# Substitutions in an antibody Fv modelled against a ParE toxin

The target is ParE from Chitinophaga, the toxin of the type II toxin-antitoxin system parDE. The site is a mainly helical surface on which acidic side chains lie beside nonpolar and aromatic ones.

Target sequence: MSYTIAYQKVAIEEYELAIDWYAERSEQAAENLVIAIKEKLDLLRTEPDRYRKTYRQFREVALKKYPYSIVYFINEADKMVIITSIYHHKRSPLNKYKKK

Starting Fv: VH: QVQLQESGPGLVKPSETLSVTCTVSGGDISSSGAEQGWIRQPPGKGLEWIGSIYSDGSTYYNPSLKSRVTISVDTSKNQFSLKLSSVTAADTAVYYCARVREFPSLFSEGSLGNAFRHWGQGTLVTVSS VL: DIQMTQSPSTLSASVGDSVTITCRASQSDDAGLAWYQQKPGKAPKLLIYKASTLRSGVPSRFSGSGSGTEFTLTISSLQPDDFATYYCQQKYGNTFTFGQGTKLEIK

Computed backbone of the complex, before any changes:
């Protein structure tokens, strides 16, 4: 069984900003961030309930070597995982769930 | 950080070949998604793309210059070079090397775009008798 | 062949003004449009890629918009550091094309 991943516009923008930030400093670090995100997304395609809810229907998975988390929820009816944020850990937590 | 630096003679005689070399540090010219390009700017004028070389060795040239342009790489030195043959005074310009490095988007097929993020400082090449 | 036309060619403005520069392409591309800033004697600097995405470290007073064949760069609340020449750039197939440039001068 596999889920389709969809992205909210904010999550796409946050990913692009994160990759851009690392690419300016180290192309290798940017490459490793891409890999880290894709590995977690691949896990979410098959085991989206692996990570517990952190607030209402939202779930989070942290990246090991990077100060980011993937914030998402599951639309079980459509077999979809909705990525709502690629959240930088030093941003205000007030914005984590409100940018839907 | 990626840095690029141009080197070469600043003066070339008409009908001869202009040659400029770019040394890349902090990034590998063979990296997947890497593209190295040459852009020139005549004094007081705009930017003109001359050509590019991709990480797989493929080259593409501005159609207006293509019969006179060769771009090559030396991967052991992490360098790429421009040769422009049969020069005239119209080829007097600042010559820039620049680099694109593409990264995947979150979409299954996209990239983050094709823009020159890193530029050398430029070197003026004057064509004069 | 793709042609890129910027307007205006020259723009005079004061510190604190907002300005808009337009770039028109003869064909739509799929790769997105880039904007560069260039000061005299310096290499161009990438500001915006994919029409609207700010490069890391570019001030938020810069914004880009547009799609298809018409694109704009807007600079709100101009600062002294913003007086420069601006170029748009597209990639179509394997060919890069720059606009002819817009010189932004202090009034």
């Amino acid at each position: 069984m596999s889920y389709t991943i969809a992205y909210q516009k904010v999550a796409i923008e946050e990913y692009e900003l994160a990759i851009d930030w690392y690419a300016e400093r180290s192309e290798q670090a940017a490459e490793n961030l891409v890999i880290a995100i894709k590995e977690k997304l691949d896990l979410l395609r098959t085991e989206p309930d692996r990570y517990r809810k952190t607030y209402r229907q939202f779930r989070e998975v942290a990246l090991k070597k990077y100060p980011y988390s993937i914030v998402y929820f599951i639309n079980e009816a459509d077999k979809m995982v909705i990525i709502t944020s690629i959240y930088h850990h030093k941003r205000s937590p007030l914005n984590k769930y409100k940018k839907k | 950080q990626v840095q690029l630096q141009e080197s070469g003679p600043g003066l070339v005689k008409p009908s001869e070949t202009l040659s400029v070399t770019c040394t890349v540090s902090g990034g590998d010219i063979s990296s997947s998604g890497a593209e190295q390009g040459w852009i020139r700017q005549p004094p007081g004028k705009g930017l003109e793309w001359i050509g590019s070389i991709y990480s797989d060795g493929s080259t593409y040239y501005n159609p207006s210059l293509k019969s006179r342009v060769t771009i090559s790489v030396d991967t052991s030195k992490n360098q790429f070079s421009l040769k422009l043959s049969s020069v005239t005074a119209a080829d007097t310009a600042v010559y820039y090397c620049a680099r694109v490095r593409e990264f995947p988007s979150l979409f299954s097929e996209g990239s983050l775009g094709n823009a020159f993020r890193h530029w050398g400082q430029g070197t003026l090449v004057t064509v004069s008798s | 062949d793709i042609q890129m036309t910027q307007s205006p060619s020259t723009l005079s403005a004061s510190v604190g003004d907002s300005v808009t520069i337009t770039c028109r392409a003869s064909q739509s591309d799929d790769a997105g449009l880039a904007w560069y800033q260039q000061k005299p004697g310096k290499a161009p600097k990438l500001l915006i890629y994919k029409a609207s995405t700010l490069r890391s470290g570019v001030p938020s007073r810069f914004s880009g918009s547009g799609s298809g064949t018409e694109f704009t760069l807007t600079i709100s609340s101009l600062q002294p550091d913003d007086f420069a020449t601006y170029y748009c750039q597209q990639k179509y197939g394997n060919t890069f094309t720059f606009g002819q440039g817009t010189k932004l001068e202090i009034k």

Residues are numbered sequentially along each chain, without a standard antibody scheme. All structures and outcomes here come from computation, and none has been confirmed by experiment.

In the starting model, heavy-chain CDR-H3 lies across target Y7, I12, Y15, I19, A30 and V34. Its arginines, along with basic residues of light-chain CDR-L2, pair with target E16, D20, E24, E27 and E31. Each candidate carries one substitution and is compared with the current lead, initially the starting Fv.

## CDR-H3 and CDR-L2 along the target helices

With heavy-chain F107K, computed binding goes up, and the candidate becomes the current lead. The phenylalanine in CDR-H3 rests against target I12, and the lysine does the same, as the hydrocarbon stretch of its side chain allows. Elsewhere, heavy-chain Q1 gains a backbone-to-backbone hydrogen bond with target R25. A positive charge may suit this acidic surface, but the lysine forms no salt bridge, and the contacts do not clearly explain the gain.

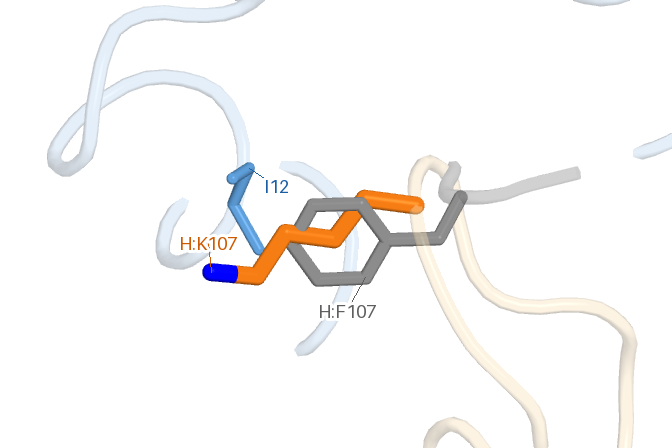
Heavy-chain F107K beside target I12, with the old side chain in gray, the new one in orange and target residues in blue. Only one of the repeated predictions is pictured each time, with dashes for its possible hydrogen bonds; the text goes by what most predictions agree on, which may be fewer bonds.

Light-chain T53R is expected to enhance affinity, and it is carried forward with heavy-chain K107 in the current lead. The threonine in CDR-L2 has no persistent contact with the target, whereas the arginine lies against target E16 and forms a salt bridge with it. Heavy-chain S105 also gains packing and a hydrogen bond with that glutamate, and heavy-chain K107 reaches target Y7, while the bond from heavy-chain Q1 disappears. The likely benefit is a side chain with the length and charge to engage the carboxylate.

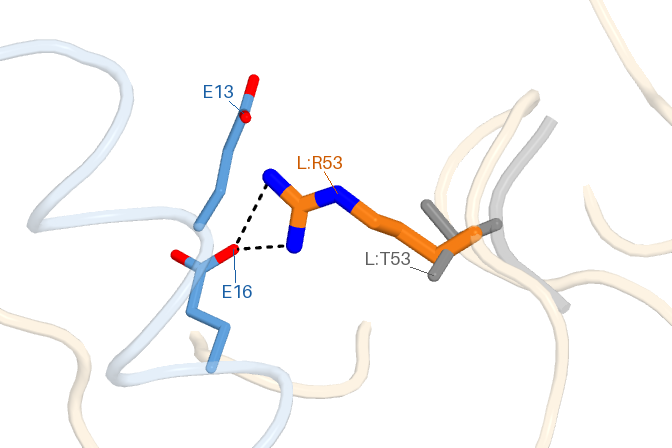
Light-chain T53R with target E13 and E16.

Predicted affinity decreases with heavy-chain P104K, so the proline stays. Both residues make a backbone hydrogen bond to target Y15, but only proline packs against target V34. Heavy-chain K107 also loses touch with target Y7. The compact ring probably fits this nonpolar spot better than a flexible, charged chain, and it may help hold CDR-H3 in shape.

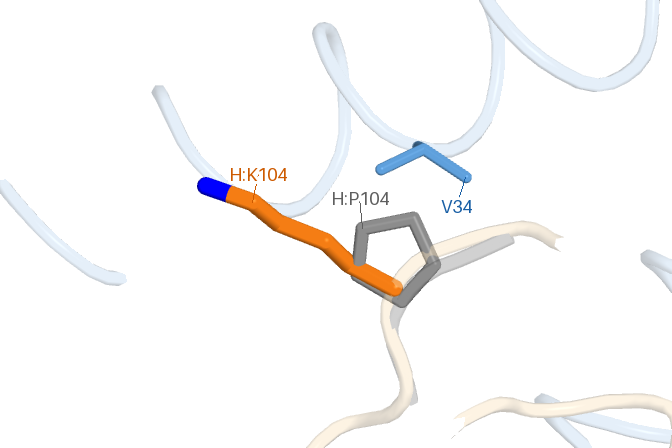
Heavy-chain P104K with target V34.

Heavy-chain R101K leaves computed binding essentially unchanged, and the current lead keeps its arginine. That CDR-H3 arginine lies along target E27 and forms salt bridges with both E27 and E31. Lysine retains the packing and the bridge to target E31 but gives up the bridge to E27. A long, positive side chain therefore seems sufficient here, even without pairing directly with both acids.

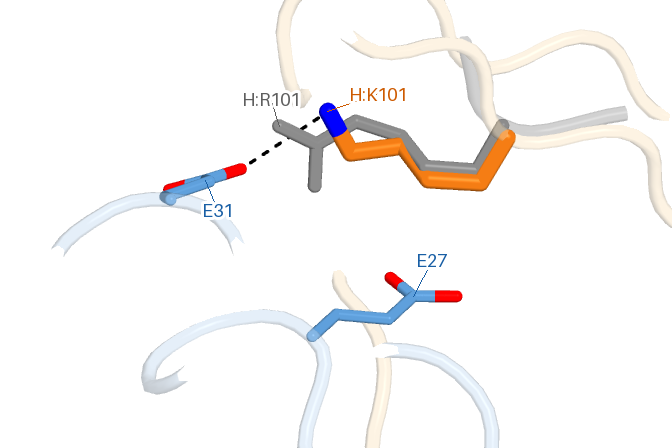
Heavy-chain R101K with target E27 and E31.

The candidate carrying light-chain R53Q is expected to be a weaker binder and is set aside. The arginine's packing and salt bridge with target E16 both vanish, and glutamine finds no lasting contact in their place. Heavy-chain S111 loses its contact with the same glutamate. Since neither threonine nor glutamine engages the target from this position, the advantage of arginine plausibly lies in its charge and reach.

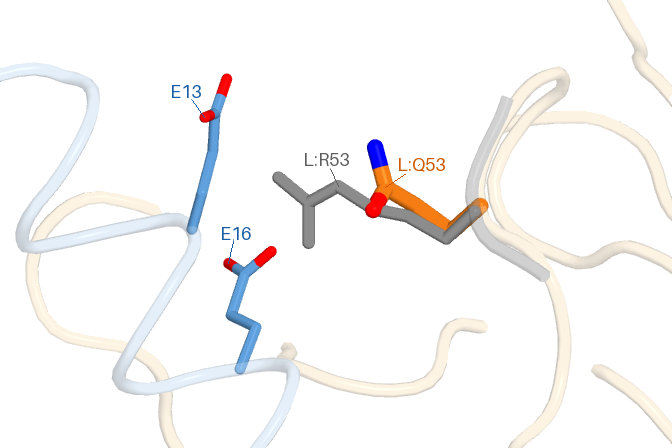
Light-chain R53Q with target E13 and E16.

## CDR-H1 beside target E27

Heavy-chain G27D is computed to be unfavorable and is not adopted. The glycine in CDR-H1 only grazes target E27. Aspartate makes fuller contact, but in doing so it places one carboxylate close to another. Repulsion between the like charges probably outweighs the added packing.

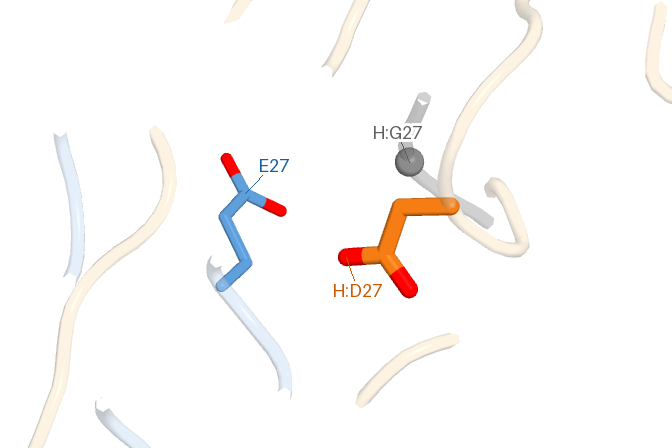
Heavy-chain G27D with target E27.

## CDR-H3 on the nonpolar surface

Computed binding goes down sharply with heavy-chain F103I, and the current lead stands. The phenylalanine spans target I19, A23, E27, A30, E31 and V34, of which isoleucine touches only I19. Neighboring heavy-chain P104 also loses target V34. New hydrogen bonds, from heavy-chain Q1 to target R25 and from light-chain Y49 to target D20, do not make up the difference. Nonpolar character alone appears insufficient, as the shorter, branched side chain cannot cover the same surface as the ring.

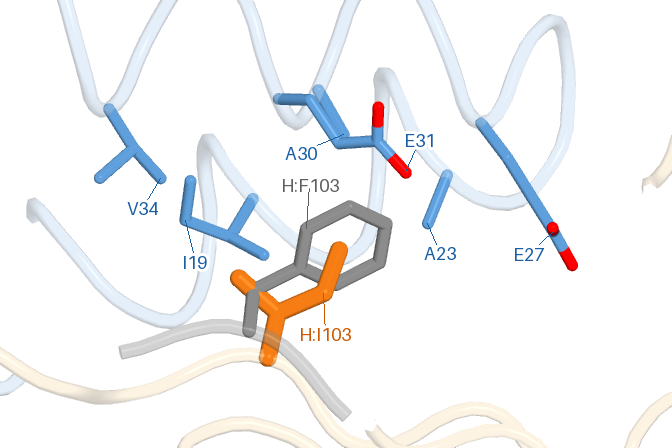
Heavy-chain F103I with target I19, A23, E27, A30, E31 and V34.

For heavy-chain L106F, predicted affinity is about the same, and leucine is retained. Leucine sits against target Y7, I12 and Y15. Phenylalanine keeps these partners and extends to target I37 and L41, while heavy-chain K107 loses its contact with target Y7. The patch seems to have room for either nonpolar residue, although the wider coverage brings no net gain.

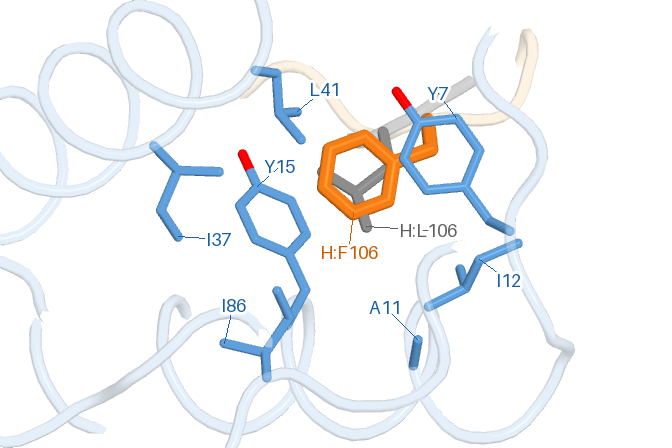
Heavy-chain L106F with target Y7, I12, Y15, I37 and L41 among the surrounding residues.

## Around target E16, D20 and E24

Light-chain R55M is expected to reduce affinity and is not carried forward. The CDR-L2 arginine forms a salt bridge with target E24, whereas methionine can only rest against it. Light-chain Y49 gains a hydrogen bond to target D20, but heavy-chain S105 and S111 both let go of target E16. Methionine offers much of the length of arginine without the charge, which suggests that the ion pair matters.

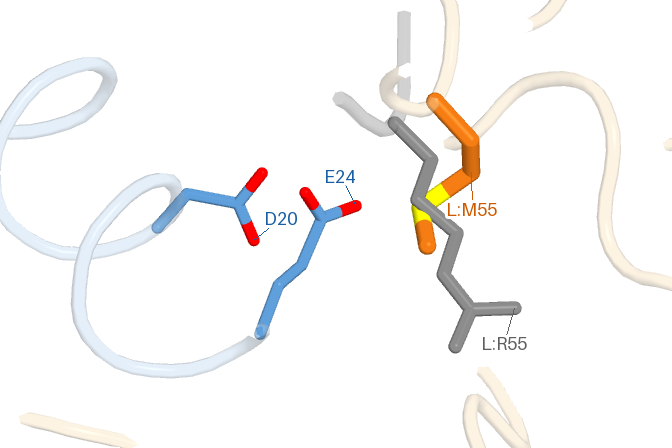
Light-chain R55M with target D20 and E24.

Heavy-chain S111M makes computed binding go down, so serine remains. The small CDR-H3 serine tucks against target E16 and I19, while the larger methionine makes no stable contact at all. Heavy-chain S105 loses its hydrogen bond and packing with target E16, and heavy-chain L112 trades target D20 for E16. These shifts suggest that the loop rearranges around a side chain too bulky for the serine's place.

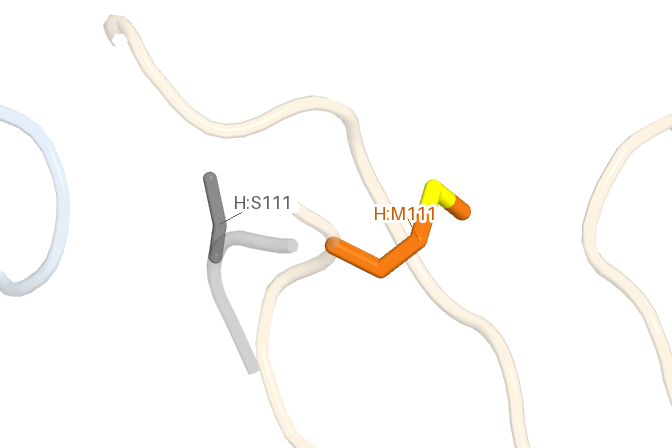
Heavy-chain S111M, with the old binder laid onto the new pose and no target residue near enough to be drawn.

## CDR-H3 across target D20 to E31

Predicted affinity decreases greatly with heavy-chain R101N, which is rejected. Asparagine still touches target E27 and hydrogen-bonds to it, but the arginine's salt bridges to target E27 and E31 are gone. The backbone of heavy-chain S105 and L106 now bonds to target K38, while heavy-chain S105 leaves target E16 and heavy-chain F103 leaves target V34. Given that lysine is tolerated here, the loss probably reflects the missing charge and length, together with a reseating of the loop.

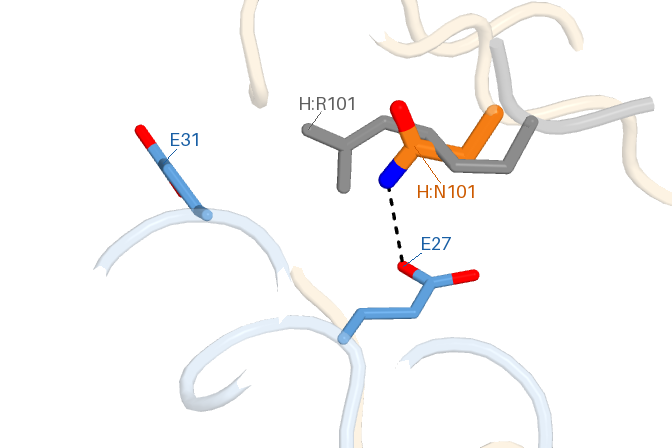
Heavy-chain R101N with target E27 and E31.

Heavy-chain F103A is computed to be strongly unfavorable, and the current lead is unchanged. Alanine touches target E16 and I19 and makes a backbone hydrogen bond to target D20, but the ring's contacts with target A23, E27, A30, E31 and V34 are lost. Heavy-chain S105 parts from target E16 and heavy-chain K107 from target I12, although light-chain Y49 gains a hydrogen bond to target D20. Without the ring to anchor it, the loop appears to slip along the helix.

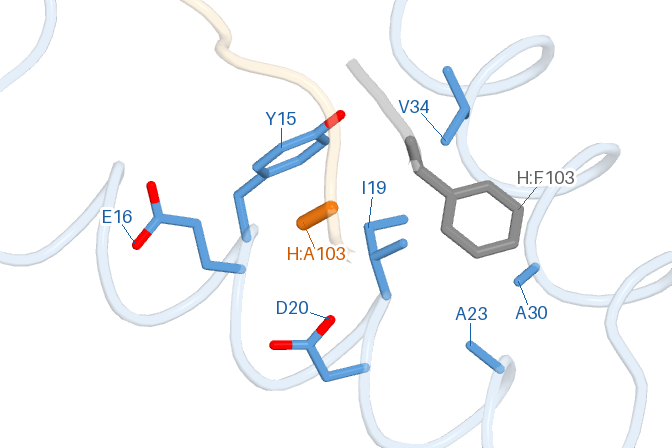
Heavy-chain F103A with target Y15, E16, I19, D20, A23, A30 and V34.

With heavy-chain F103M, the Fv is expected to be a weaker binder, though the drop is smaller than with isoleucine or alanine. Methionine preserves contact with target I19, E27, A30 and E31 but misses A23 and V34. Heavy-chain S111 loses target E16, and light-chain Y49 again bonds to target D20. The series suggests that this position rewards broad coverage, which a long, flexible chain supplies only in part. Phenylalanine is kept.

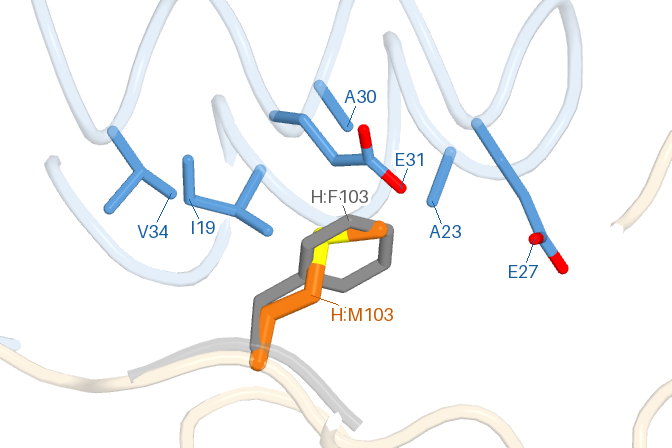
Heavy-chain F103M with target I19, A23, E27, A30, E31 and V34.

Heavy-chain R117Y is expected to reduce affinity substantially and is discarded. The arginine, near the end of CDR-H3, forms salt bridges with target D20 and E24, whereas tyrosine merely brushes D20. Heavy-chain S105 and S111 lose target E16, and the backbone bond between heavy-chain Q1 and target R25 returns. A neutral ring is presumably a poor replacement for a charge shared between neighboring carboxylates.

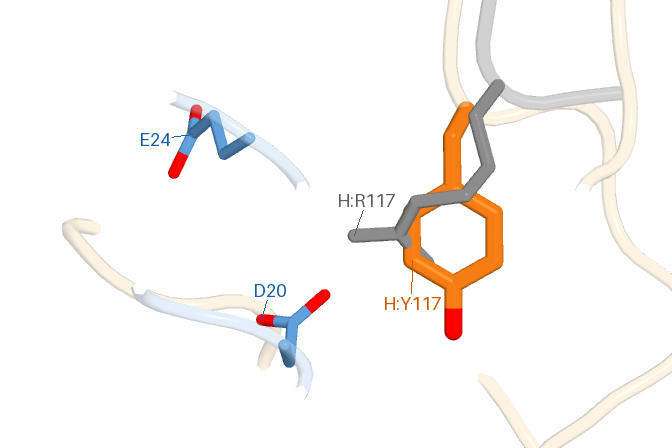
Heavy-chain R117Y with target D20 and E24.

## The light-chain framework

Computed binding holds roughly steady with light-chain Y49K, and the current lead retains tyrosine. The tyrosine's packing against target D20 is exchanged for a lysine salt bridge. Heavy-chain L112 gains contact with target E16, heavy-chain R117 with target E24 and light-chain R53 with target L17. Against this, heavy-chain S105 loses target E16 and heavy-chain K107 loses target Y7. These changes may cancel, and another positive charge may add little where heavy-chain R117 already pairs with the aspartate.

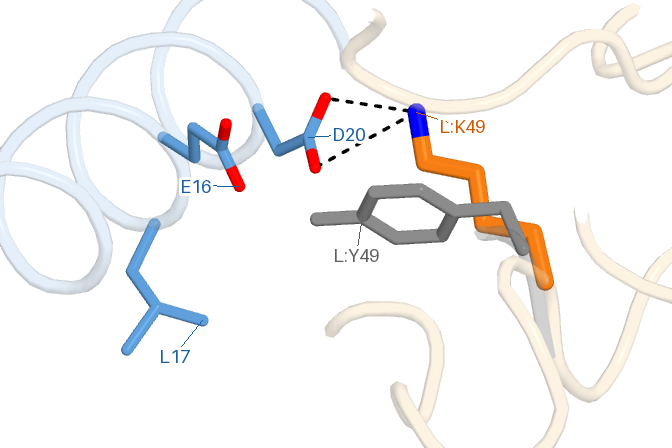
Light-chain Y49K with target E16, L17 and D20.

## The resulting Fv and its interface

The best design combines heavy-chain F107K + light-chain T53R. Its predicted affinity is far higher than that of the starting Fv, and its interface is modelled with confidence.

Final Fv: VH: QVQLQESGPGLVKPSETLSVTCTVSGGDISSSGAEQGWIRQPPGKGLEWIGSIYSDGSTYYNPSLKSRVTISVDTSKNQFSLKLSSVTAADTAVYYCARVREFPSLKSEGSLGNAFRHWGQGTLVTVSS VL: DIQMTQSPSTLSASVGDSVTITCRASQSDDAGLAWYQQKPGKAPKLLIYKASRLRSGVPSRFSGSGSGTEFTLTISSLQPDDFATYYCQQKYGNTFTFGQGTKLEIK

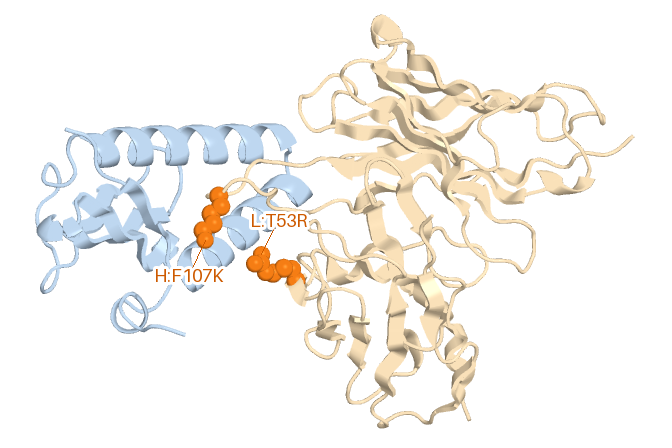
The whole final complex, with the target in pale blue, the binder in pale orange and the side chains that differ from the start as orange spheres.

The predictions favor long, positive side chains facing the target's acids: arginine or lysine at heavy-chain 101 for target E27 and E31, arginine at heavy-chain 117 for target D20 and E24, and arginines at light-chain 53 and 55 for target E16 and E24, respectively. Heavy-chain R99 and light-chain K50 also form salt bridges, but their contributions are untested.

On the nonpolar surface, the predictions favor phenylalanine at heavy-chain 103, reaching from target I19 to V34, with proline at 104 and a small serine at 111. Heavy-chain 106 accepts leucine or phenylalanine, and lysine is preferred to phenylalanine at 107, for reasons the contacts leave open. They disfavor neutral replacements for the arginines tested, an acid beside target E27, a smaller or more flexible residue at heavy-chain 103, lysine at 104 and bulk at 111. Extra packing or another salt bridge does not by itself raise predicted affinity.